Engineer: What is the target, and where does the binder sit?

Analyst: It is a WXG100 family type VII secretion target from Actinomycetes, possibly just one domain of it. The site is a long, largely hydrophobic surface formed mostly by helices.

Engineer: The target sequence is: MARLGMDVDAVEGIAKQLQSLADQISNLESQINGKVQQLPGIWEGKDAQVFVTQWWPQHQKALKAAADAVKGLGQSALNNAHDQRTVSNH

The starting design, a 72-residue minibinder with two helices, is: DDDDDDEIVEQMEEVIEKLEKAAELYKFLDSNDDDDDENQVEKLKEVVEVLQEEVKFIKGIFKFFKRIFKKQ

Here is the predicted structure of the unmutated complex.
């Protein structure tokens, strides 16, 4: 049975992993956006224009919000671990 | 370029899996049972659900793009 309460070192590890995963989501979003922006040179017409200017930006926003949420959760976990360590040390 | 599409999808699926595992590990490390689901763990699971839906959309888009590129 693990320690009662927060395992500060393990939570710090999760916090760092969450921040790294947030950066990975952002990088992948950027790569997908780069491919989408190549479409006007290959796929023309109203449907392509609507996709690039309306549909994809909504999904891009969702990916960016997910990355921001993961980053914020990682920062919160890091702050919790830091606060718990400070209280325990006096 | 087609290989890049597959790799992007695979990397996003790995991120989702790692987020799921991080949520379960955080729930295990935090002794508070009900509050974990309404705080960090629940928010992580909501992000996982959003990302899973976006990956399905992206897979469909990349499959469509492969057809366009090959016919060009």
């Amino acid at each position: 049975m693990a320690r009662l309460g927060m395992d500060v070192d393990a939570v710090e590890g999760i916090a760092k992993q969450l921040q790294s995963l947030a950066d990975q989501i952002s990088n992948l979003e950027s790569q997908i956006n780069g491919k989408v922006q190549q479409l006007p040179g290959i796929w023309e017409g109203k449907d392509a224009q609507v996709f690039v200017t309306q549909w994809w930006p909504q999904h891009q926003k969702a990916l960016k919000a997910a990355a921001d949420a993961v980053k914020g959760l990682g920062q919160s976990a890091l702050n919790n671990a830091h606060d718990q360590r400070t209280v325990s040390n006096h | 370029d087609d290989d890049d599409d597959d790799e992007i999808v695979e990397q996003m699926e790995e991120v989702i899996e790692k987020l799921e595992k991080a949520a379960e590990l955080y729930k295990f490390l935090d002794s508070n049972d009900d509050d974990d689901d309404e705080n960090q763990v629940e928010k992580l699971k909501e992000v996982v659900e959003v990302l899973q839906e976006e990956v399905k959309f992206i897979k469909g888009i990349f499959k469509f793009f492969k057809r366009i590129f090959k016919k060009q």

Analyst: Every structure and binding effect we discuss is computed rather than measured. Swaps are always in the binder, and the residues they touch belong to the target.

Engineer: The first round makes Q11K, L44F, F65M and F69R. The old residues touch, respectively, target Leu28, Leu18 and Leu73, Leu39, and Ile42.

Analyst: That is a predicted gain, and all four swaps enter the running best. Binder Lys11 and Phe44 keep the same partners, Met65 adds target Lys35, and Arg69 hydrogen-bonds to target Gln38. Flexible methionine and polar arginine may suit this partly polar patch, though no swap is isolated.

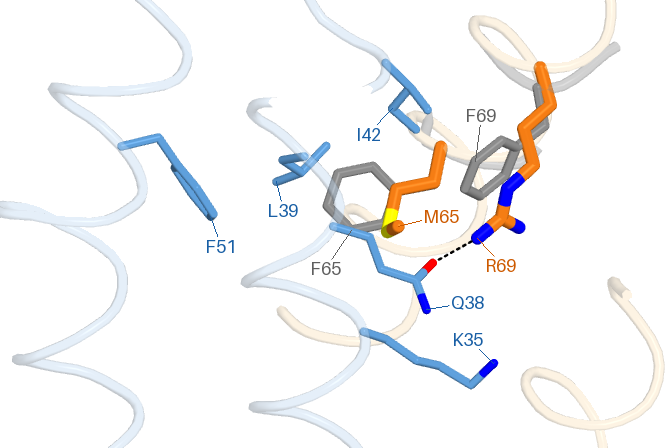
F65M and F69R near target Lys35, Gln38, Leu39 and Ile42, with old side chains gray, new ones orange and target residues blue. Throughout, dashed lines are the polar contacts of just the one model drawn; the discussion ignores those that don't recur across predictions.

Engineer: Next come L19N, K43R, I68Q and R69Q. Binder Leu19 meets target Leu21 and Val70, Lys43 meets Leu73, Ile68 meets Ile42 and Trp43, and Arg69 bonds to Gln38.

Analyst: A large predicted loss. Binder Asn19 only grazes its partners, Gln68 loses target Trp43, and the Gln38 bond disappears. Polar amides probably cover these hydrophobic surfaces poorly.

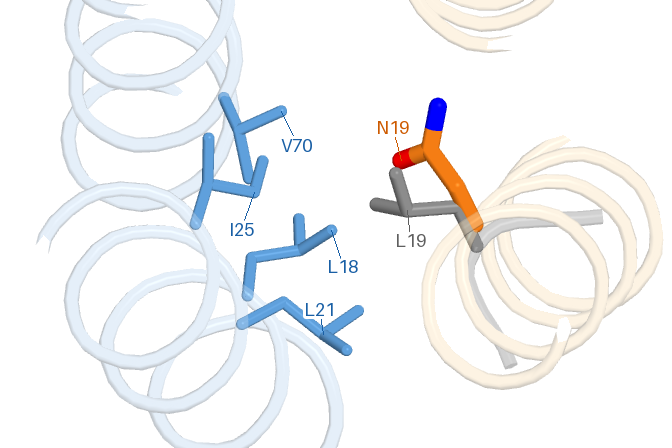
L19N beside target Leu18, Leu21, Ile25 and Val70.

Engineer: What about F44V and E54D? Binder Phe44 covers target Leu18 and Leu73, while Glu54 hydrogen-bonds to His59 and lies against Ala62 and Leu63.

Analyst: They are predicted to weaken binding greatly. Binder Val44 misses target Leu18, and Asp54 keeps the hydrogen bond but misses Ala62. Both seem too short.

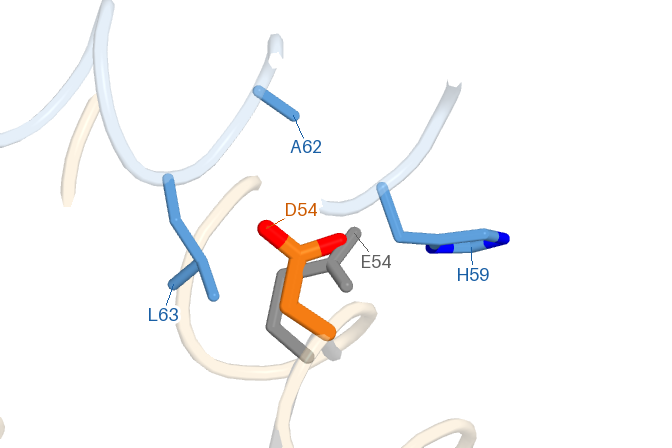
E54D beside target His59, Ala62 and Leu63.

Engineer: And K11R, K18D, L25Q and R69P? The old residues contact target Leu28, Leu21, Ile14 and Gln38, respectively.

Analyst: The result is a predicted loss. The first three keep their partners, but binder Pro69 cannot make the Gln38 bond and may disturb its own helix.

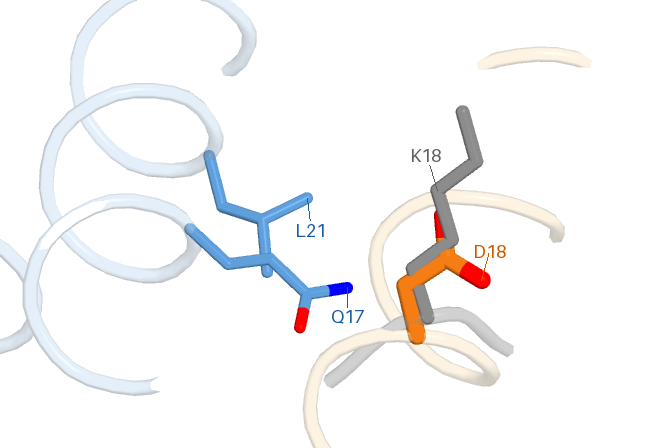
K18D near target Gln17 and Leu21.

Engineer: Take F57S with F62L. Binder Phe57 sits against target Phe51, Trp56 and His59, and Phe62 against Ile32 and Lys35.

Analyst: Binding is predicted to weaken sharply. Binder Ser57 touches target Trp55 instead, and Leu62 just brushes Lys35. Removing both aromatic rings probably leaves hydrophobic surface uncovered.

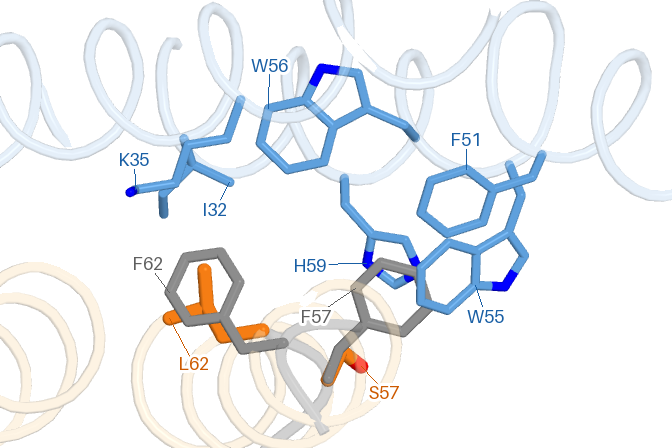
F57S and F62L among target Ile32, Lys35, Phe51, Trp55, Trp56 and His59.

Engineer: How do L29F and E54T fare? Binder Leu29 touches target Ala10 and Val11, and Glu54 holds His59, Ala62 and Leu63.

Analyst: They bring a large predicted loss. Binder Phe29 adds target Met6 and Ile14, but neighbouring Tyr26 loses Val11, perhaps through crowding. Binder Thr54 still bonds to target His59 without reaching Ala62.

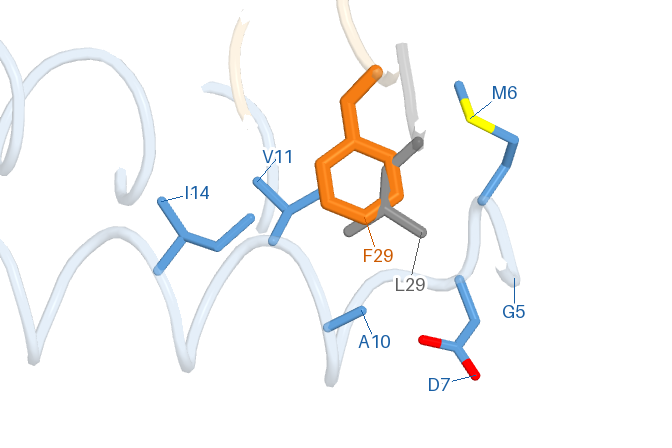
L29F near target Met6, Ala10, Val11 and Ile14.

Engineer: Now A22Q and F57N. Binder Ala22 skims target Ile14, Gln17 and Leu18, while Phe57 meets Phe51, Trp56 and His59.

Analyst: These are predicted to weaken binding. Binder Gln22 makes fuller contact, and Asn57 hydrogen-bonds to target His59 but loses Phe51 and Trp56. The new contacts apparently cannot replace the aromatic packing.

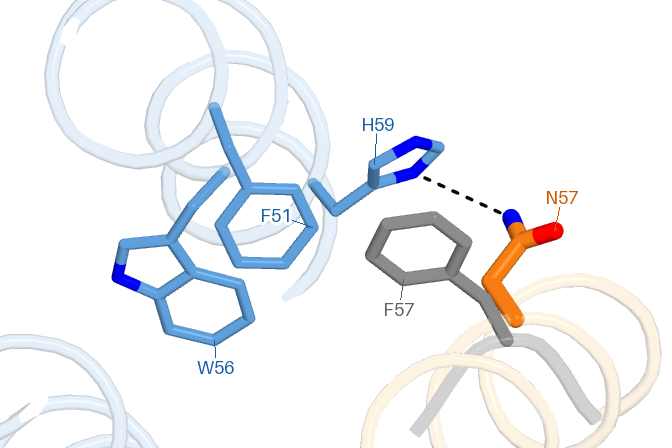
F57N beside target Phe51, Trp56 and His59.

Engineer: Then D5E and I68L? Binder Asp5 forms a salt bridge with target Lys35, and Ile68 touches Ile42 and Trp43.

Analyst: The pair is predicted to strengthen binding and joins the running best. Binder Glu5 touches target Lys35 without the salt bridge, while the backbone of binder Asp1 gains a hydrogen bond to that lysine. Leu68 keeps both partners. Glutamate and leucine favor helices more than the residues they replace, which may help.

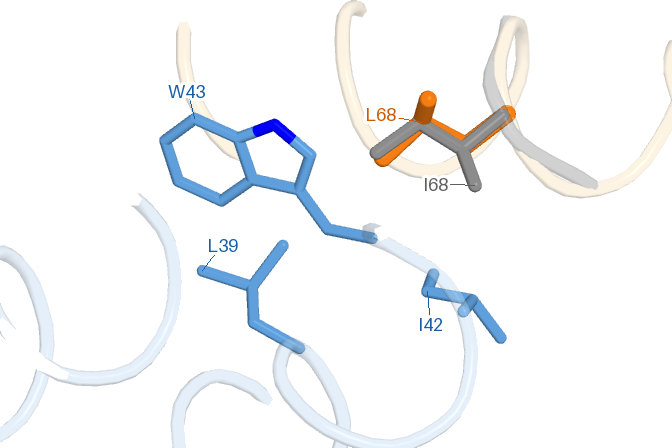
I68L beside target Leu39, Ile42 and Trp43.

Engineer: Consider E5Q, I8R, K18R and Q72S. Binder Glu5 touches target Lys35, Ile8 meets Gln31, Ile32 and Lys35, Lys18 meets Leu21, and Gln72 grazes Gly41 and Ile42.

Analyst: The predicted loss is large, and the binder cannot be placed reliably, so its new contacts are unknown. Removing an acid and adding arginine near target Lys35 could be unfavorable, but that is conjecture.

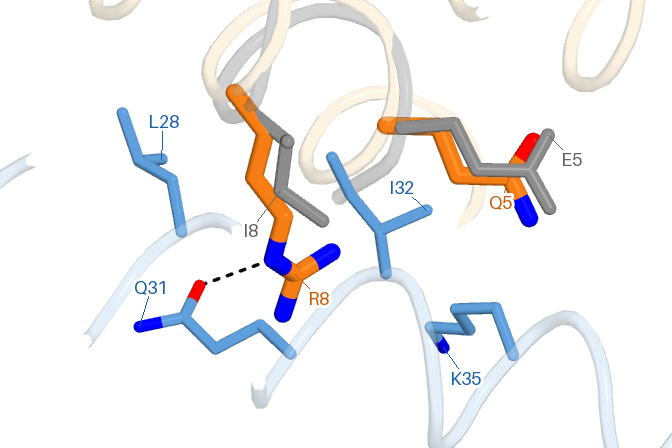
I8R and E5Q with target Leu28, Gln31, Ile32 and Lys35.

Engineer: What of I8R, L29R, E54H and F64L? Binder Ile8 touches target Gln31, Ile32 and Lys35; Leu29, Ala10 and Val11; Glu54, His59, Ala62 and Leu63; and Phe64, Leu39 and Trp43.

Analyst: Together they are predicted to weaken binding greatly. Binder Arg8 and His54 make hydrogen bonds, yet the swapped positions give up target Ile32, Ala10, Ala62 and Leu39. The lost hydrophobic contact probably outweighs those bonds.

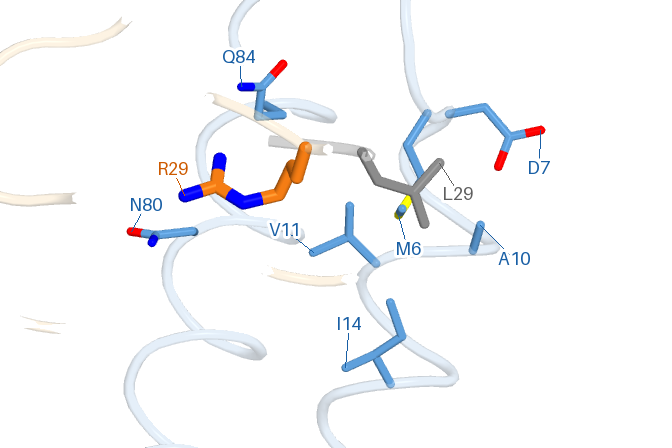
L29R near target Met6, Ala10, Val11 and Ile14.

Engineer: Next are K11L, L19I, A22S and F57L. Binder Lys11 meets target Leu28, Leu19 meets Val70, Ala22 skims Ile14, Gln17 and Leu18, and Phe57 meets Phe51 and His59.

Analyst: A large predicted loss, with a different pose. Binder Leu11 moves to target Gln31, Ile32 and Lys35, Ser22 to Val70, and Leu57 to Trp55. Hydrophobicity alone seems insufficient to hold the alignment, though the shift obscures which swap matters.

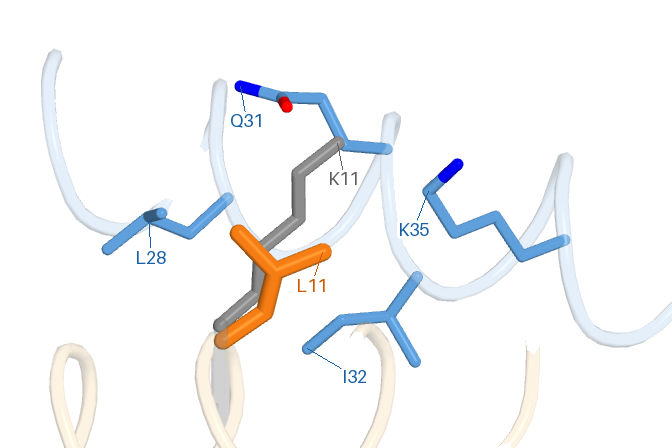
K11L with target Leu28, Gln31, Ile32 and Lys35, the old binder overlaid on the new pose.

Engineer: And L29M, V47N, V50F and E54L? Binder Leu29 touches target Ala10 and Val11, Val47 touches Ala66, Val50 brushes Ala62, and Glu54 holds His59, Ala62 and Leu63.

Analyst: This round gives a predicted loss. Binder Met29 and Phe50 widen their contacts, and Asn47 keeps its partner. However, Leu54 cannot hydrogen-bond to target His59, and binder Leu51 loses Ile25 and Ala66. Added bulk may disturb the central fit.

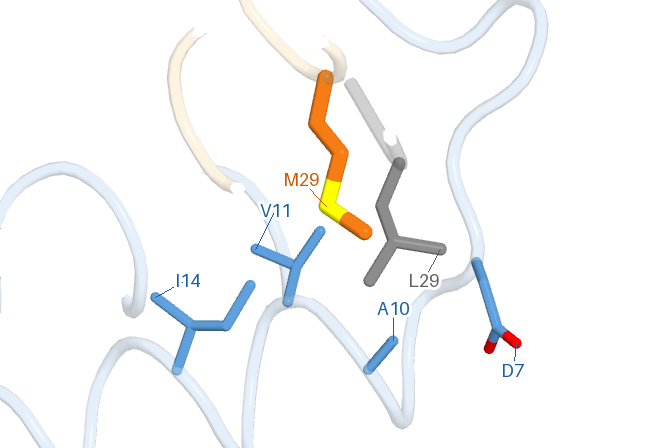
L29M beside target Asp7, Ala10, Val11 and Ile14.

Engineer: How about L25E, D30A, K43M and K59Q? Binder Leu25 touches target Ile14, Asp30 grazes Met6 and Asn80, Lys43 touches Leu73, and Lys59 has no lasting partner.

Analyst: Predicted binding is about the same, so the running best stays. Binder Glu25 and Met43 keep their partners, while Ala30 and Gln59 make no consistent contact. These positions probably lie at the rim or outside the interface.

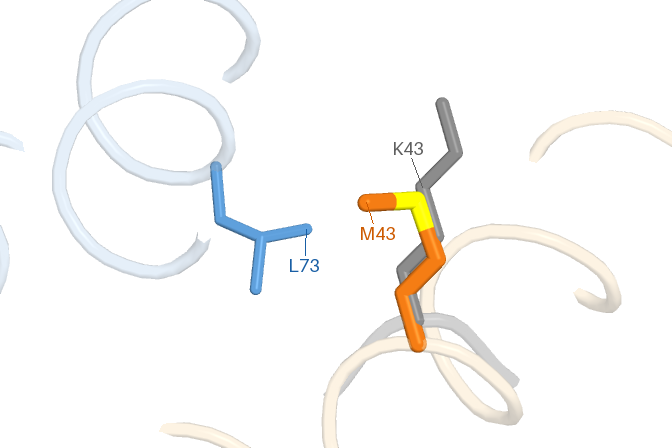
K43M beside target Leu73.

Engineer: Take D1Q, I61T, F62L and F64D. The backbone of binder Asp1 bonds to target Lys35. Ile61 meets Val36, Phe51 and Trp56, Phe62 meets Ile32 and Lys35, and Phe64 meets Leu39 and Trp43.

Analyst: Binding is predicted to weaken markedly, and the pose changes. Binder Gln1 and Asp64 lose steady contact, Thr61 retains only target Phe51, and Leu62 moves to Trp43 and Phe51. This hydrophobic cluster probably anchors the second helix.

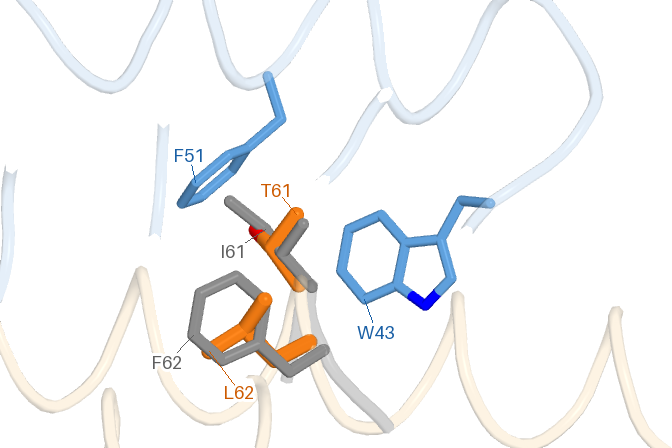
I61T and F62L with target Trp43 and Phe51, the old binder overlaid on the new pose.

Engineer: Now E5D, L25A, E54T and F64L. Binder Glu5 touches target Lys35; Leu25, Ile14; Glu54, His59, Ala62 and Leu63; and Phe64, Leu39 and Trp43.

Analyst: They produce a large predicted loss. Binder Asp5 regains its salt bridge and Ala25 keeps its partner, but Thr54 loses target Ala62 and Leu64 loses Leu39. The smaller side chains likely loosen the packing.

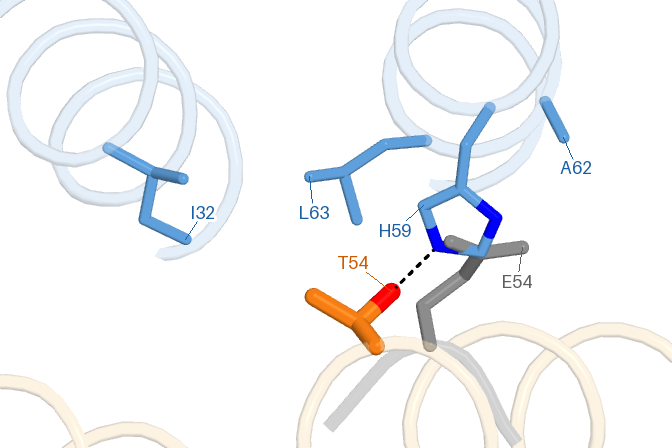
E54T near target Ile32, His59, Ala62 and Leu63.

Engineer: And D30A with K43E? Binder Asp30 grazes target Met6 and Asn80, and Lys43 touches Leu73.

Analyst: There is little predicted change, and neither swap is kept. Binder Ala30 brushes target Met6, and Glu43 still touches Leu73. That contact probably uses the side chain's carbon stem, whatever its charge.

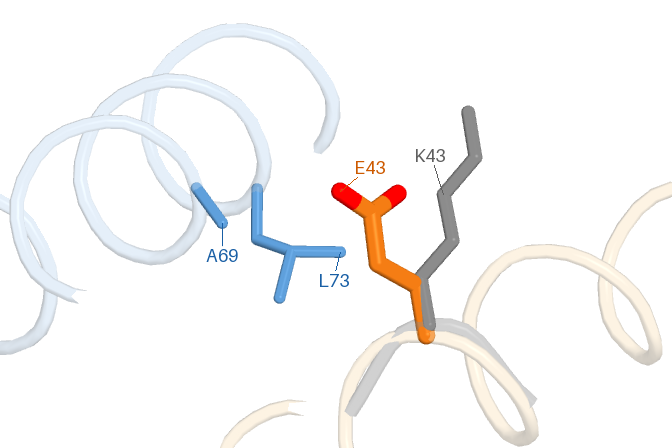
K43E beside target Ala69 and Leu73.

Engineer: Which design is best overall?

Analyst: The one from round eight, with D5E, Q11K, L44F, F65M, I68L and F69R. It has a confidently modelled interface and a predicted gain over the start. Its sequence is: DDDDEDEIVEKMEEVIEKLEKAAELYKFLDSNDDDDDENQVEKFKEVVEVLQEEVKFIKGIFKFMKRLRKKQ

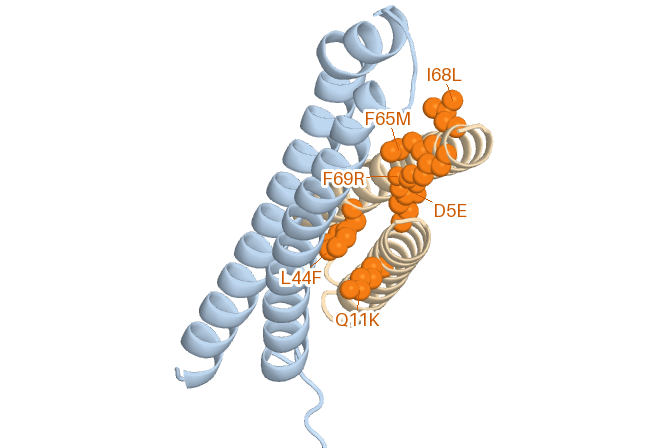
The final complex, with the target pale blue, the binder pale orange and side chains that differ from the start as orange spheres.

Engineer: So what does this target want from a binder?

Analyst: The swaps came in groups, so individual preferences are inferences. The predictions favor continuous hydrophobic contact: binder Ile8, Leu19 and Leu29 on the first helix, and Phe44, Phe57, Ile61, Phe62, Phe64, Met65 and Leu68 on the second, especially around target Ile32, Leu39, Trp43 and Phe51.

They also favor binder Glu54, which both bonds to target His59 and reaches Ala62, along with Arg69 facing target Gln38 and acidic residues near target Lys35. Binder positions 25, 30, 43 and 59 appear tolerant. The predictions argue against shrinking the aromatic residues, putting charged or polar groups in the hydrophobic core, and trading a close fit for extra bulk or hydrogen bonds.